# Reviewing a minibinder against a bacterial nucleotidyl transferase domain

The binder covers a largely helical patch on a bacterial polymerase nucleotidyl transferase domain-containing protein. A leucine and two phenylalanines give this surface a hydrophobic center, with polar and charged side chains around it.

Target sequence: MADDAVIKRLKAMNHQLNKDFGVSKIGIFGSYARGNYDKDSDLDVLIEFDRPVNLFEFSRLKTFLTNQLGIQVDLVTPGALKPLIKDKILKSVSYI

Starting minibinder, 90 residues: SPPMTKGEIKLLASVARKALEAEGVPPEIFKGIEGPTNEDKKEALRRARAYLRYRRDHAAESEEERAALQNLIDDIERFLREIEAYERAQ

Here is the predicted structure of the unmutated complex.
Amino acid sequence: MADDAVIKRLKAMNHQLNKDFGVSKIGIFGSYARGNYDKDSDLDVLIEFDRPVNLFEFSRLKTFLTNQLGIQVDLVTPGALKPLIKDKILKSVSYI
Amino acid sequence: SPPMTKGEIKLLASVARKALEAEGVPPEIFKGIEGPTNEDKKEALRRARAYLRYRRDHAAESEEERAALQNLIDDIERFLREIEAYERAQ
């Protein structure tokens, strides 16, 4: 899971994501975090920002990551998660 | 800046739907936001804006909550303008 080529590319972009998009924290969850994924699986990414980010900036980040990683990215923030699901995800997320 | 593409509008509609869900907006309010036509999207966005304005004005209990609602309203208003700009460019 942590050494997958996709995850390695994401880790390599950490500085750029902070500089260009205000990303302060990145986590992987869902099928990729469990190592239970296939070629059609989305990459589930939990994102936190160190500044306010509007819907347009969020959409551009999703497009950027999808293009850079070559797979669909399901990008979420902690505030967008329903309370019950949030606790489950935060306990299972693999931060990078 | 150039108008959004059709694909970008589709993507932003999906992002907006999830943001409205996270804000607790009833799904009936934004039904059609990912509909096949731009008019479907605009009608859904207008309903969502009206709902959020009502909550901002009548139900919000803190300045933090009112600011969050206002930010989403502003994003929706900008999205409506972007869809109209796309239509003018066609």
């Amino acid at each position: 899971m942590a050494d997958d080529a996709v995850i390695k590319r994401l880790k390599a972009m950490n500085h750029q994501l902070n500089k260009d998009f205000g990303v302060s924290k990145i986590g992987i969850f869902g099928s990729y975090a469990r190592g239970n994924y296939d070629k059609d699986s989305d990459l589930d990414v939990l994102i936190e920002f160190d500044r306010p980010v509007n819907l347009f900036e969020f959409s551009r980040l999703k497009t950027f990551l999808t293009n850079q990683l070559g797979i669909q990215v399901d990008l979420v923030t902690p505030g967008a998660l329903k309370p019950l699901i949030k606790d489950k995800i935060l306990k299972s997320v693999s931060y990078i | 800046s150039p108008p959004m593409t059709k694909g970008e509008i589709k993507l932003l509609a999906s992002v907006a739907r999830k943001a409205l869900e996270a804000e607790g907006v009833p799904p009936e309010i934004f039904k059609g936001i990912e509909g096949p036509t731009n008019e479907d999207k605009k009608e859904a966005l207008r309903r969502a804006r009206a709902y959020l304005r009502y909550r901002r004005d009548h139900a919000a209990e803190s300045e933090e909550e009112r600011a969050a609602l206002q930010n989403l309203i502003d994003d929706i208003e900008r999205f409506l303008r972007e869809i109209e700009a796309y239509e003018r460019a066609q």

All structures here are modelled, and every effect on binding is a prediction from those models, not a measurement.

The target's Leu55, Phe56, Phe58, Ser59, Lys62 and Thr63 are helical, as is Ala80. Asn54 lies in a loop and Asp74 in a strand. From the starting binder's first helix, Leu11 meets Lys62, Leu12 covers Leu55 and Phe56, and Val15 sits against Leu55, Phe58 and Ser59. Further along, Lys18 forms a salt bridge with Asp74 and Ala22 touches Ala80. From its third helix, Leu72 and Asp75 contact Leu55, with Asp75 also hydrogen-bonding to that residue's backbone, while Arg78 and Glu82 lie against Phe56.

Substitutions always refer to the binder, and each variant is built on and compared with the running best.

## 1. L12M+A16V

L12M+A16V is predicted to improve binding and becomes the running best. In the first helix, the flexible Met12 covers the target's Leu55 and Phe56 as leucine did, and Val16, like the alanine before it, only grazes Leu55. Nearby, the binder's Ala19 gains contact with Leu55 while its Leu72 loses it. The helices may settle a little differently around that target leucine, but neither substitution can be credited alone.

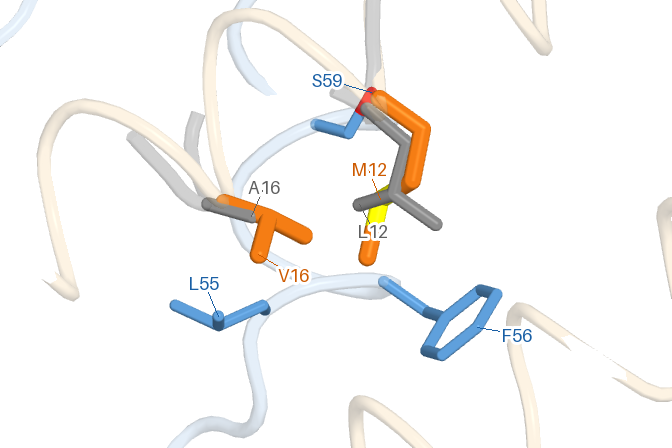
L12M+A16V beside the target's Leu55, Phe56 and Ser59, with old side chains in gray, new ones in orange and target residues in blue. Only one of the repeated predictions is pictured each time, with dashes for its possible hydrogen bonds; the text counts only contacts that most of the models share.

## 2. L11T

With L11T, the design is predicted to bind better, and Thr11 is carried forward. Both the old and new side chains rest against the target's Lys62, so the contacts do not explain the gain. A smaller, more polar residue may simply suit a place beside a charged lysine better than leucine does.

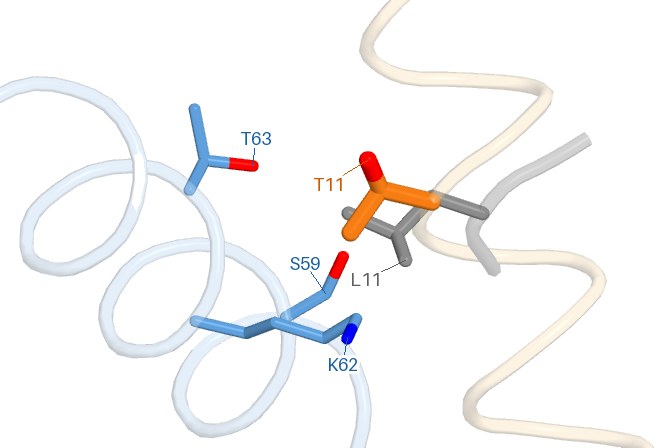
L11T with the target's Ser59, Lys62 and Thr63.

## 3. S14W+V15L

S14W+V15L is predicted to impair binding severely and is dropped. Position 14 makes no consistent contact with the target as either serine or tryptophan. Leu15 retains the target's Phe58 and Ser59 but loses Leu55, and the salt bridge from the binder's Lys18 to Asp74 disappears. The longer leucine may displace the first helix, although an indirect effect of Trp14 cannot be excluded.

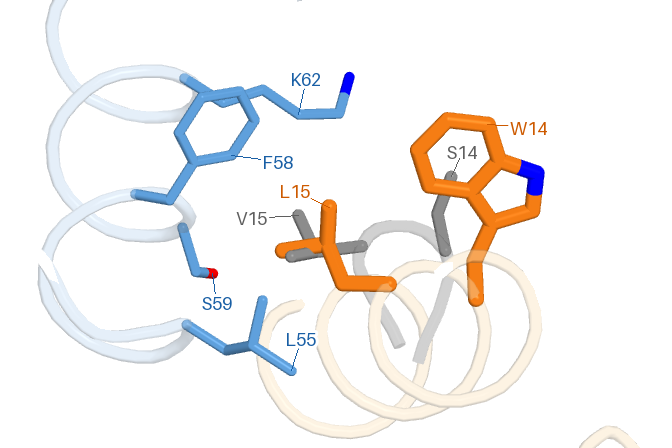
S14W+V15L with the target's Leu55, Phe58, Ser59 and Lys62.

## 4. M12N

The M12N variant is predicted to bind far worse, so Met12 stays. Methionine lies across the target's Leu55 and Phe56, whereas with asparagine the binder cannot be placed reliably. A short, polar amide is probably a poor cover for these hydrophobic side chains, which offer it no good hydrogen-bond partner in exchange for the water it sheds.

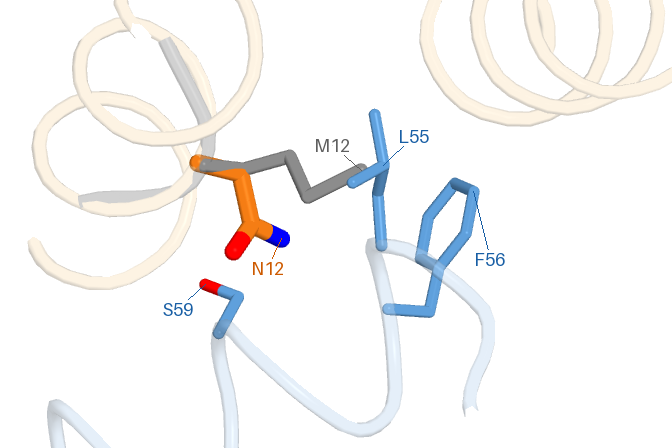
M12N laid onto the earlier design's pose, near the target's Leu55, Phe56 and Ser59.

## 5. M12L+A67R

M12L+A67R is predicted to improve binding, and both substitutions enter the running best. The restored Leu12 keeps the target's Leu55 and Phe56 and now also reaches Ser59. Position 67, in the third helix, has no lasting target contact before or after. A closer leucine fit is a plausible explanation, but arginine could contribute through helix stability or overall charge. Methionine is evidently not required at position 12.

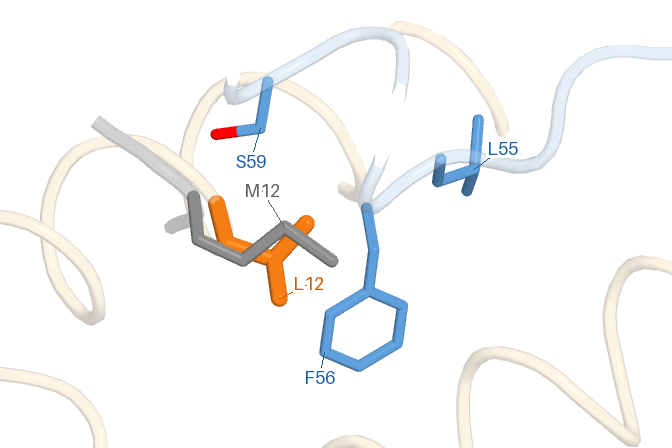
M12L with the target's Leu55, Phe56 and Ser59.

## 6. D75Y

D75Y is predicted to impair binding greatly, and the binder keeps Asp75. The aspartate both touches the target's Leu55 and hydrogen-bonds to its backbone; with tyrosine, the modelled complex becomes uncertain. A short carboxylate is well suited to accepting a hydrogen bond from a backbone NH at the start of a helix. A bulky ring probably cannot reproduce that geometry.

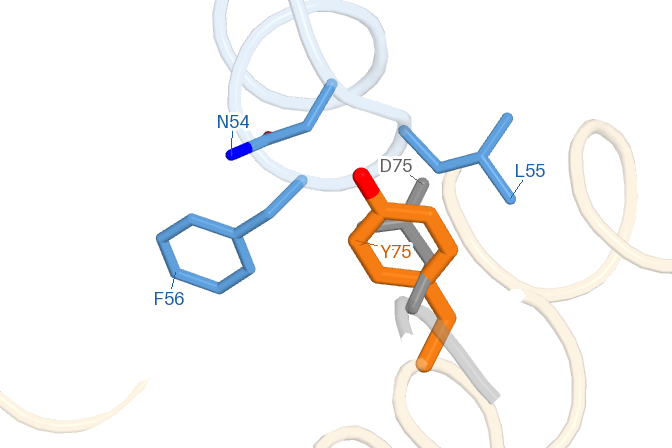
D75Y with the target's Asn54, Leu55 and Phe56.

## 7. V15G+F79M

Combining V15G+F79M gives a variant predicted to bind much worse, and it is set aside. Val15 had filled the space by the target's Leu55, Phe58 and Ser59, while the binder's Phe79, in the third helix, only brushed Phe56. The variant has no dependable binding mode. Glycine removes the side chain and tends to destabilize helices, making it a likely cause, though Met79 may share the blame.

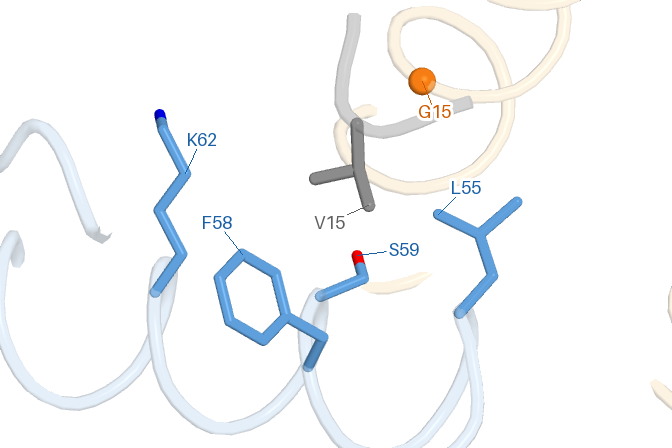
V15G with the target's Leu55, Phe58, Ser59 and Lys62.

## 8. V16F+A19W

V16F+A19W is predicted to bind far worse and is not kept. Phe16 makes fuller contact with the target's Leu55 than valine did, and Trp19 extends beyond Leu55 to Phe58 and Thr77. However, the binder's Leu12 loses its hold on Leu55. The rings may pry the first helix from its seat, so that added hydrophobic contact comes at the expense of the existing fit.

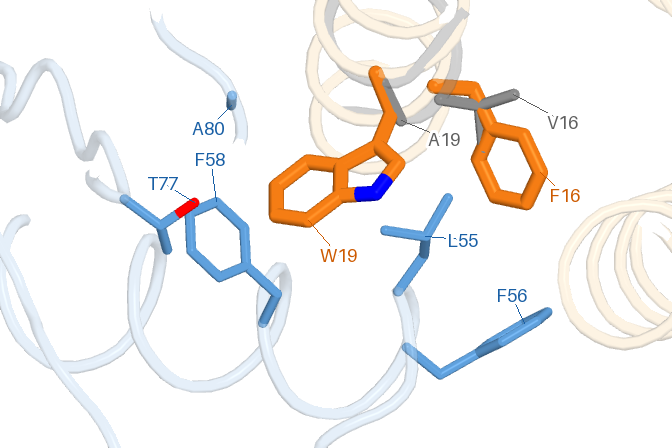
V16F+A19W with the target's Leu55, Phe56, Phe58, Thr77 and Ala80.

## 9. E82K

Reversing a charge with E82K is predicted to impair binding, so Glu82 remains. Glutamate and lysine both lie against the target's Phe56, and the contacts alone do not account for the loss. Each has methylene groups that can rest on a ring, which suggests that the charge or precise shape of this third-helix residue also matters.

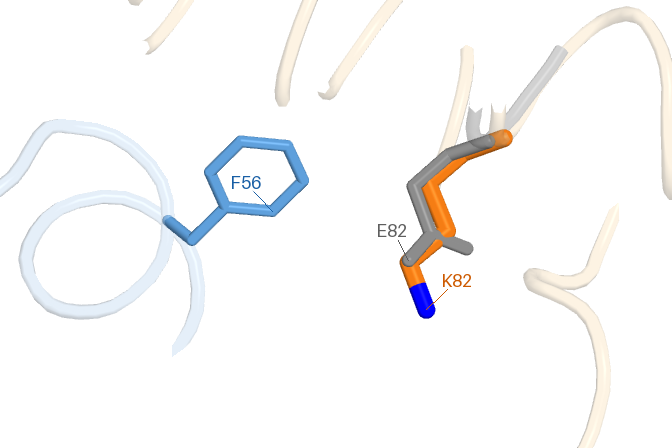
E82K beside the target's Phe56.

## 10. V15L+E82M

For V15L+E82M, binding is predicted to be far worse, and the running best stands. Val15 had met the target's Leu55, Phe58 and Ser59, and Glu82 had met Phe56, but the variant has no trustworthy docked position. Leu15 now appears in two unfavorable pairs, strengthening the suspicion that it fits poorly. The separate effect of replacing Glu82 with an uncharged methionine is unknown.

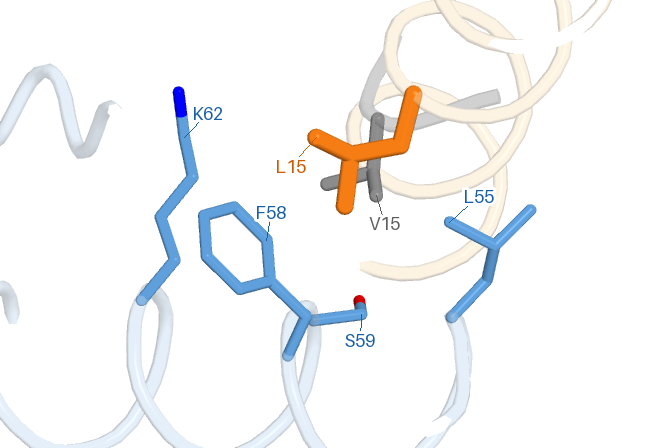
V15L with the target's Leu55, Phe58, Ser59 and Lys62.

## 11. R78Y+F79M

R78Y+F79M is predicted to impair binding sharply and is discarded. Beforehand, the binder's Arg78 lies along the target's Phe56, with Phe79 at the fringe of that ring. Afterwards, the binder's placement is unresolved. Arginine can offer an aromatic ring a flexible stalk and a flat, charged tip, a fit that tyrosine may not match. Losing Phe79 could also disturb the binder's own packing.

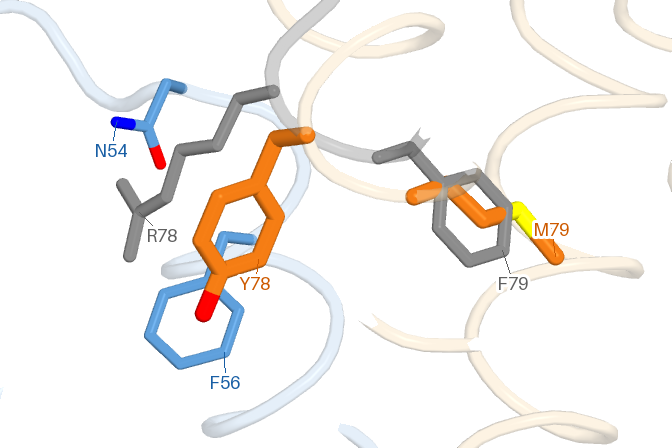
R78Y+F79M with the target's Asn54 and Phe56.

## 12. T11S+D75M

The pair T11S+D75M is predicted to bind much worse, and neither substitution is retained. No convincing complex emerges to show whether Ser11 still reaches the target's Lys62. Serine lacks only threonine's methyl group, whereas methionine lacks the carboxylate with which Asp75 bonds to the backbone of the target's Leu55. Given the result for D75Y alone, position 75 is the likelier cause.

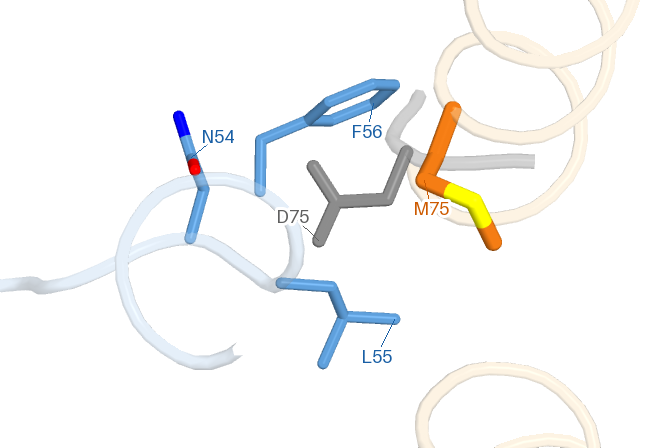
D75M with the target's Asn54, Leu55 and Phe56.

## 13. L12I+A22L

L12I+A22L is predicted to impair binding markedly, leaving the running best unchanged. Ile12 holds on to the target's Phe56 but loses Leu55 and Ser59, and Leu22 meets the target's Leu81 instead of Ala80. The binder's Arg55 also comes close to the target's Lys82, a potentially repulsive pairing. Together these changes suggest a shifted binder, which could stem from isoleucine's branching next to the backbone, the added bulk at position 22, or both.

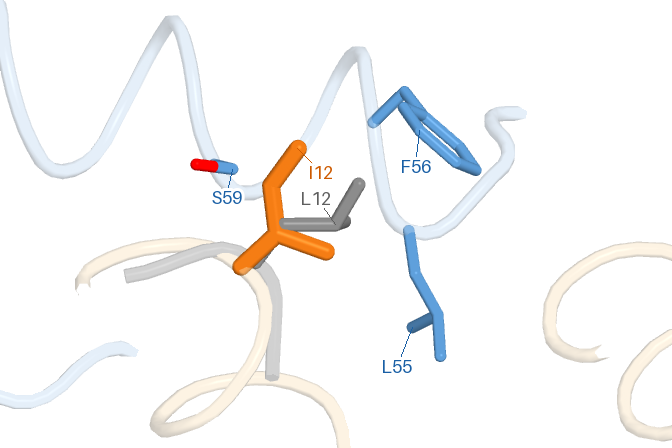
L12I with the target's Leu55, Phe56 and Ser59.

## 14. V15T+F79L

With V15T+F79L, the design is predicted to bind far worse, so Val15 and Phe79 stay. Thr15 keeps the target's Leu55 and Phe58 but loses Ser59, while Leu79 skims Phe56 much as phenylalanine did. Threonine has nearly valine's shape, so the cost may come from putting a hydroxyl in a hydrophobic site. A change in the binder's internal packing at position 79 is also possible.

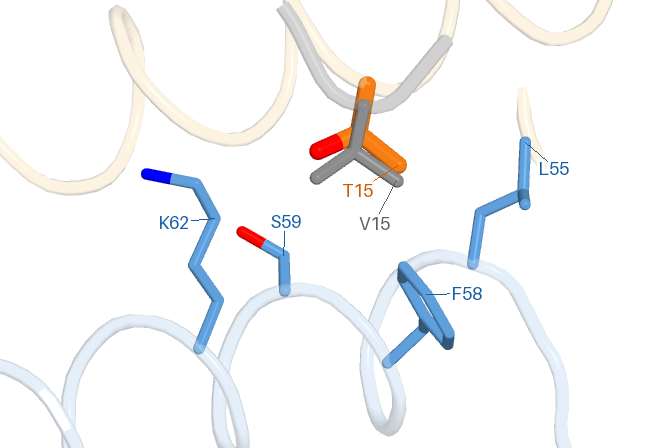
V15T with the target's Leu55, Phe58, Ser59 and Lys62.

## 15. A19G+F79E

A19G+F79E is predicted to impair binding heavily and goes no further. The binder's Ala19 had touched the target's Leu55, and Phe79 had lightly met Phe56; the variant's orientation on the target is unclear. Glycine removes a contacting methyl group and may loosen the first helix, while glutamate puts a charge where a hydrophobic ring stood. Either could be responsible.

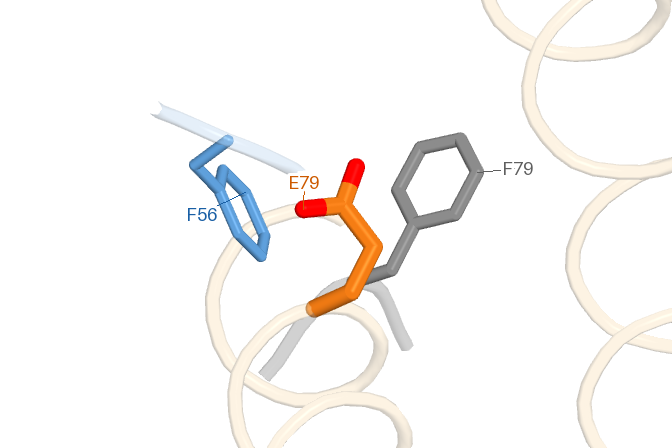
F79E laid onto the earlier design's pose, beside the target's Phe56.

## 16. A22Q+E82D

The A22Q+E82D variant is predicted to bind worse and is not adopted. Gln22 still contacts the target's Ala80, but Asp82 hardly reaches the Phe56 ring that glutamate rested against. Aspartate preserves the charge with a shorter chain, so reach may matter here as well. The larger residue at position 22 could also contribute.

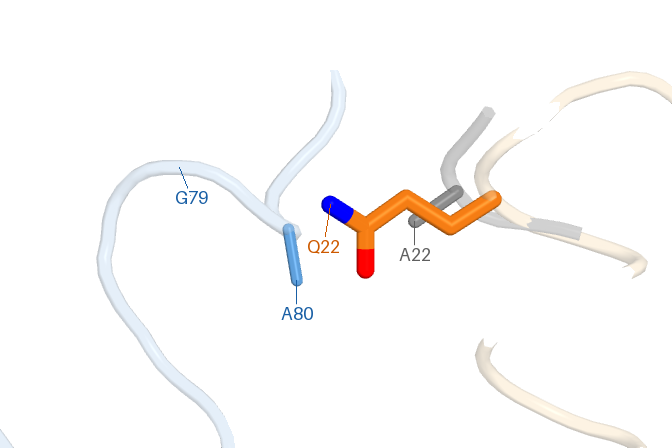
A22Q with the target's Gly79 and Ala80.

## 17. L12V+V15W

L12V+V15W is predicted to bind far worse, and the running best is retained. Between them, the binder's Leu12 and Val15 had covered the target's Leu55, Phe56, Phe58 and Ser59, and without them no reliable arrangement is found. Valine may be too short at position 12 and tryptophan too large at position 15. Moving bulk between neighboring helical turns apparently does not preserve the fit.

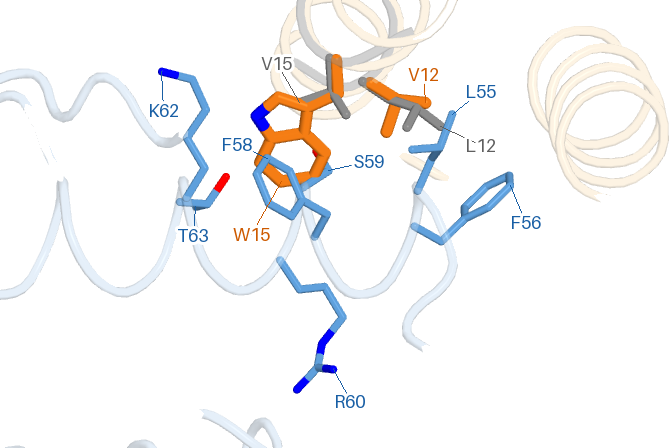
L12V+V15W laid onto the earlier design's pose, with target residues including Leu55, Phe56, Phe58 and Ser59.

## The resulting design and what the target favors

The best design overall is variant 5, which differs from the start by L11T+A16V+A67R, with position 12 back at leucine. It is predicted to bind far better than the starting design, and its interface is modelled with confidence.

Final sequence: SPPMTKGEIKTLASVVRKALEAEGVPPEIFKGIEGPTNEDKKEALRRARAYLRYRRDHAAESEEERRALQNLIDDIERFLREIEAYERAQ

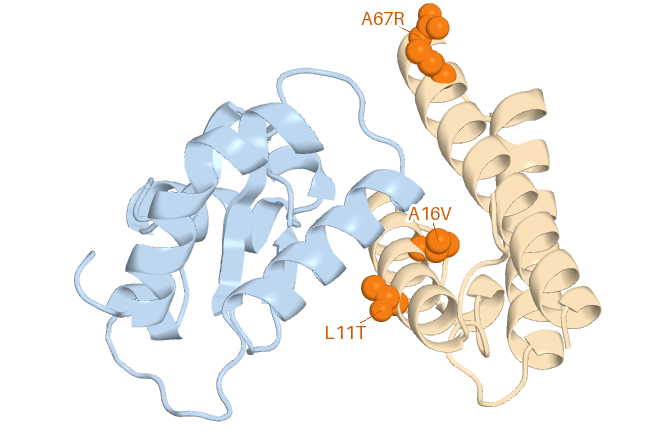
The whole final complex, with the target in pale blue, the binder in pale orange and side chains that differ from the start as orange spheres.

The predictions favor closely fitted, modest-sized hydrophobic residues over the target's Leu55, Phe56 and Phe58. In the binder's first helix, that means leucine or methionine at position 12, valine at 15 and alanine at 19. Asparagine at 12 is strongly disfavored. So are pairs that put isoleucine or valine there, change Val15, or bring aromatic rings to 16 and 19, although those results do not isolate single substitutions.

In the third helix, the models favor Asp75, with its hydrogen bond to the target's Leu55 backbone, and the long side chains of Arg78 and Glu82 against Phe56. Avoid tyrosine at 75 and lysine at 82, and be wary of any replacement that gives up that hydrogen bond. Phe79 is prudent to keep despite its marginal contact: every variant replacing it is predicted to bind far worse, though each also carries another substitution.

At the edges, the predictions favor threonine over leucine at position 11, beside the target's Lys62. They also support keeping the binder's Ala22 against Ala80 and its Lys18 paired with Asp74. Val16 and Arg67 arrive in favorable pairs, but their individual value is unresolved. Across this surface, the models favor preserving the fit around the target's Leu55 and Phe56 over adding bulk.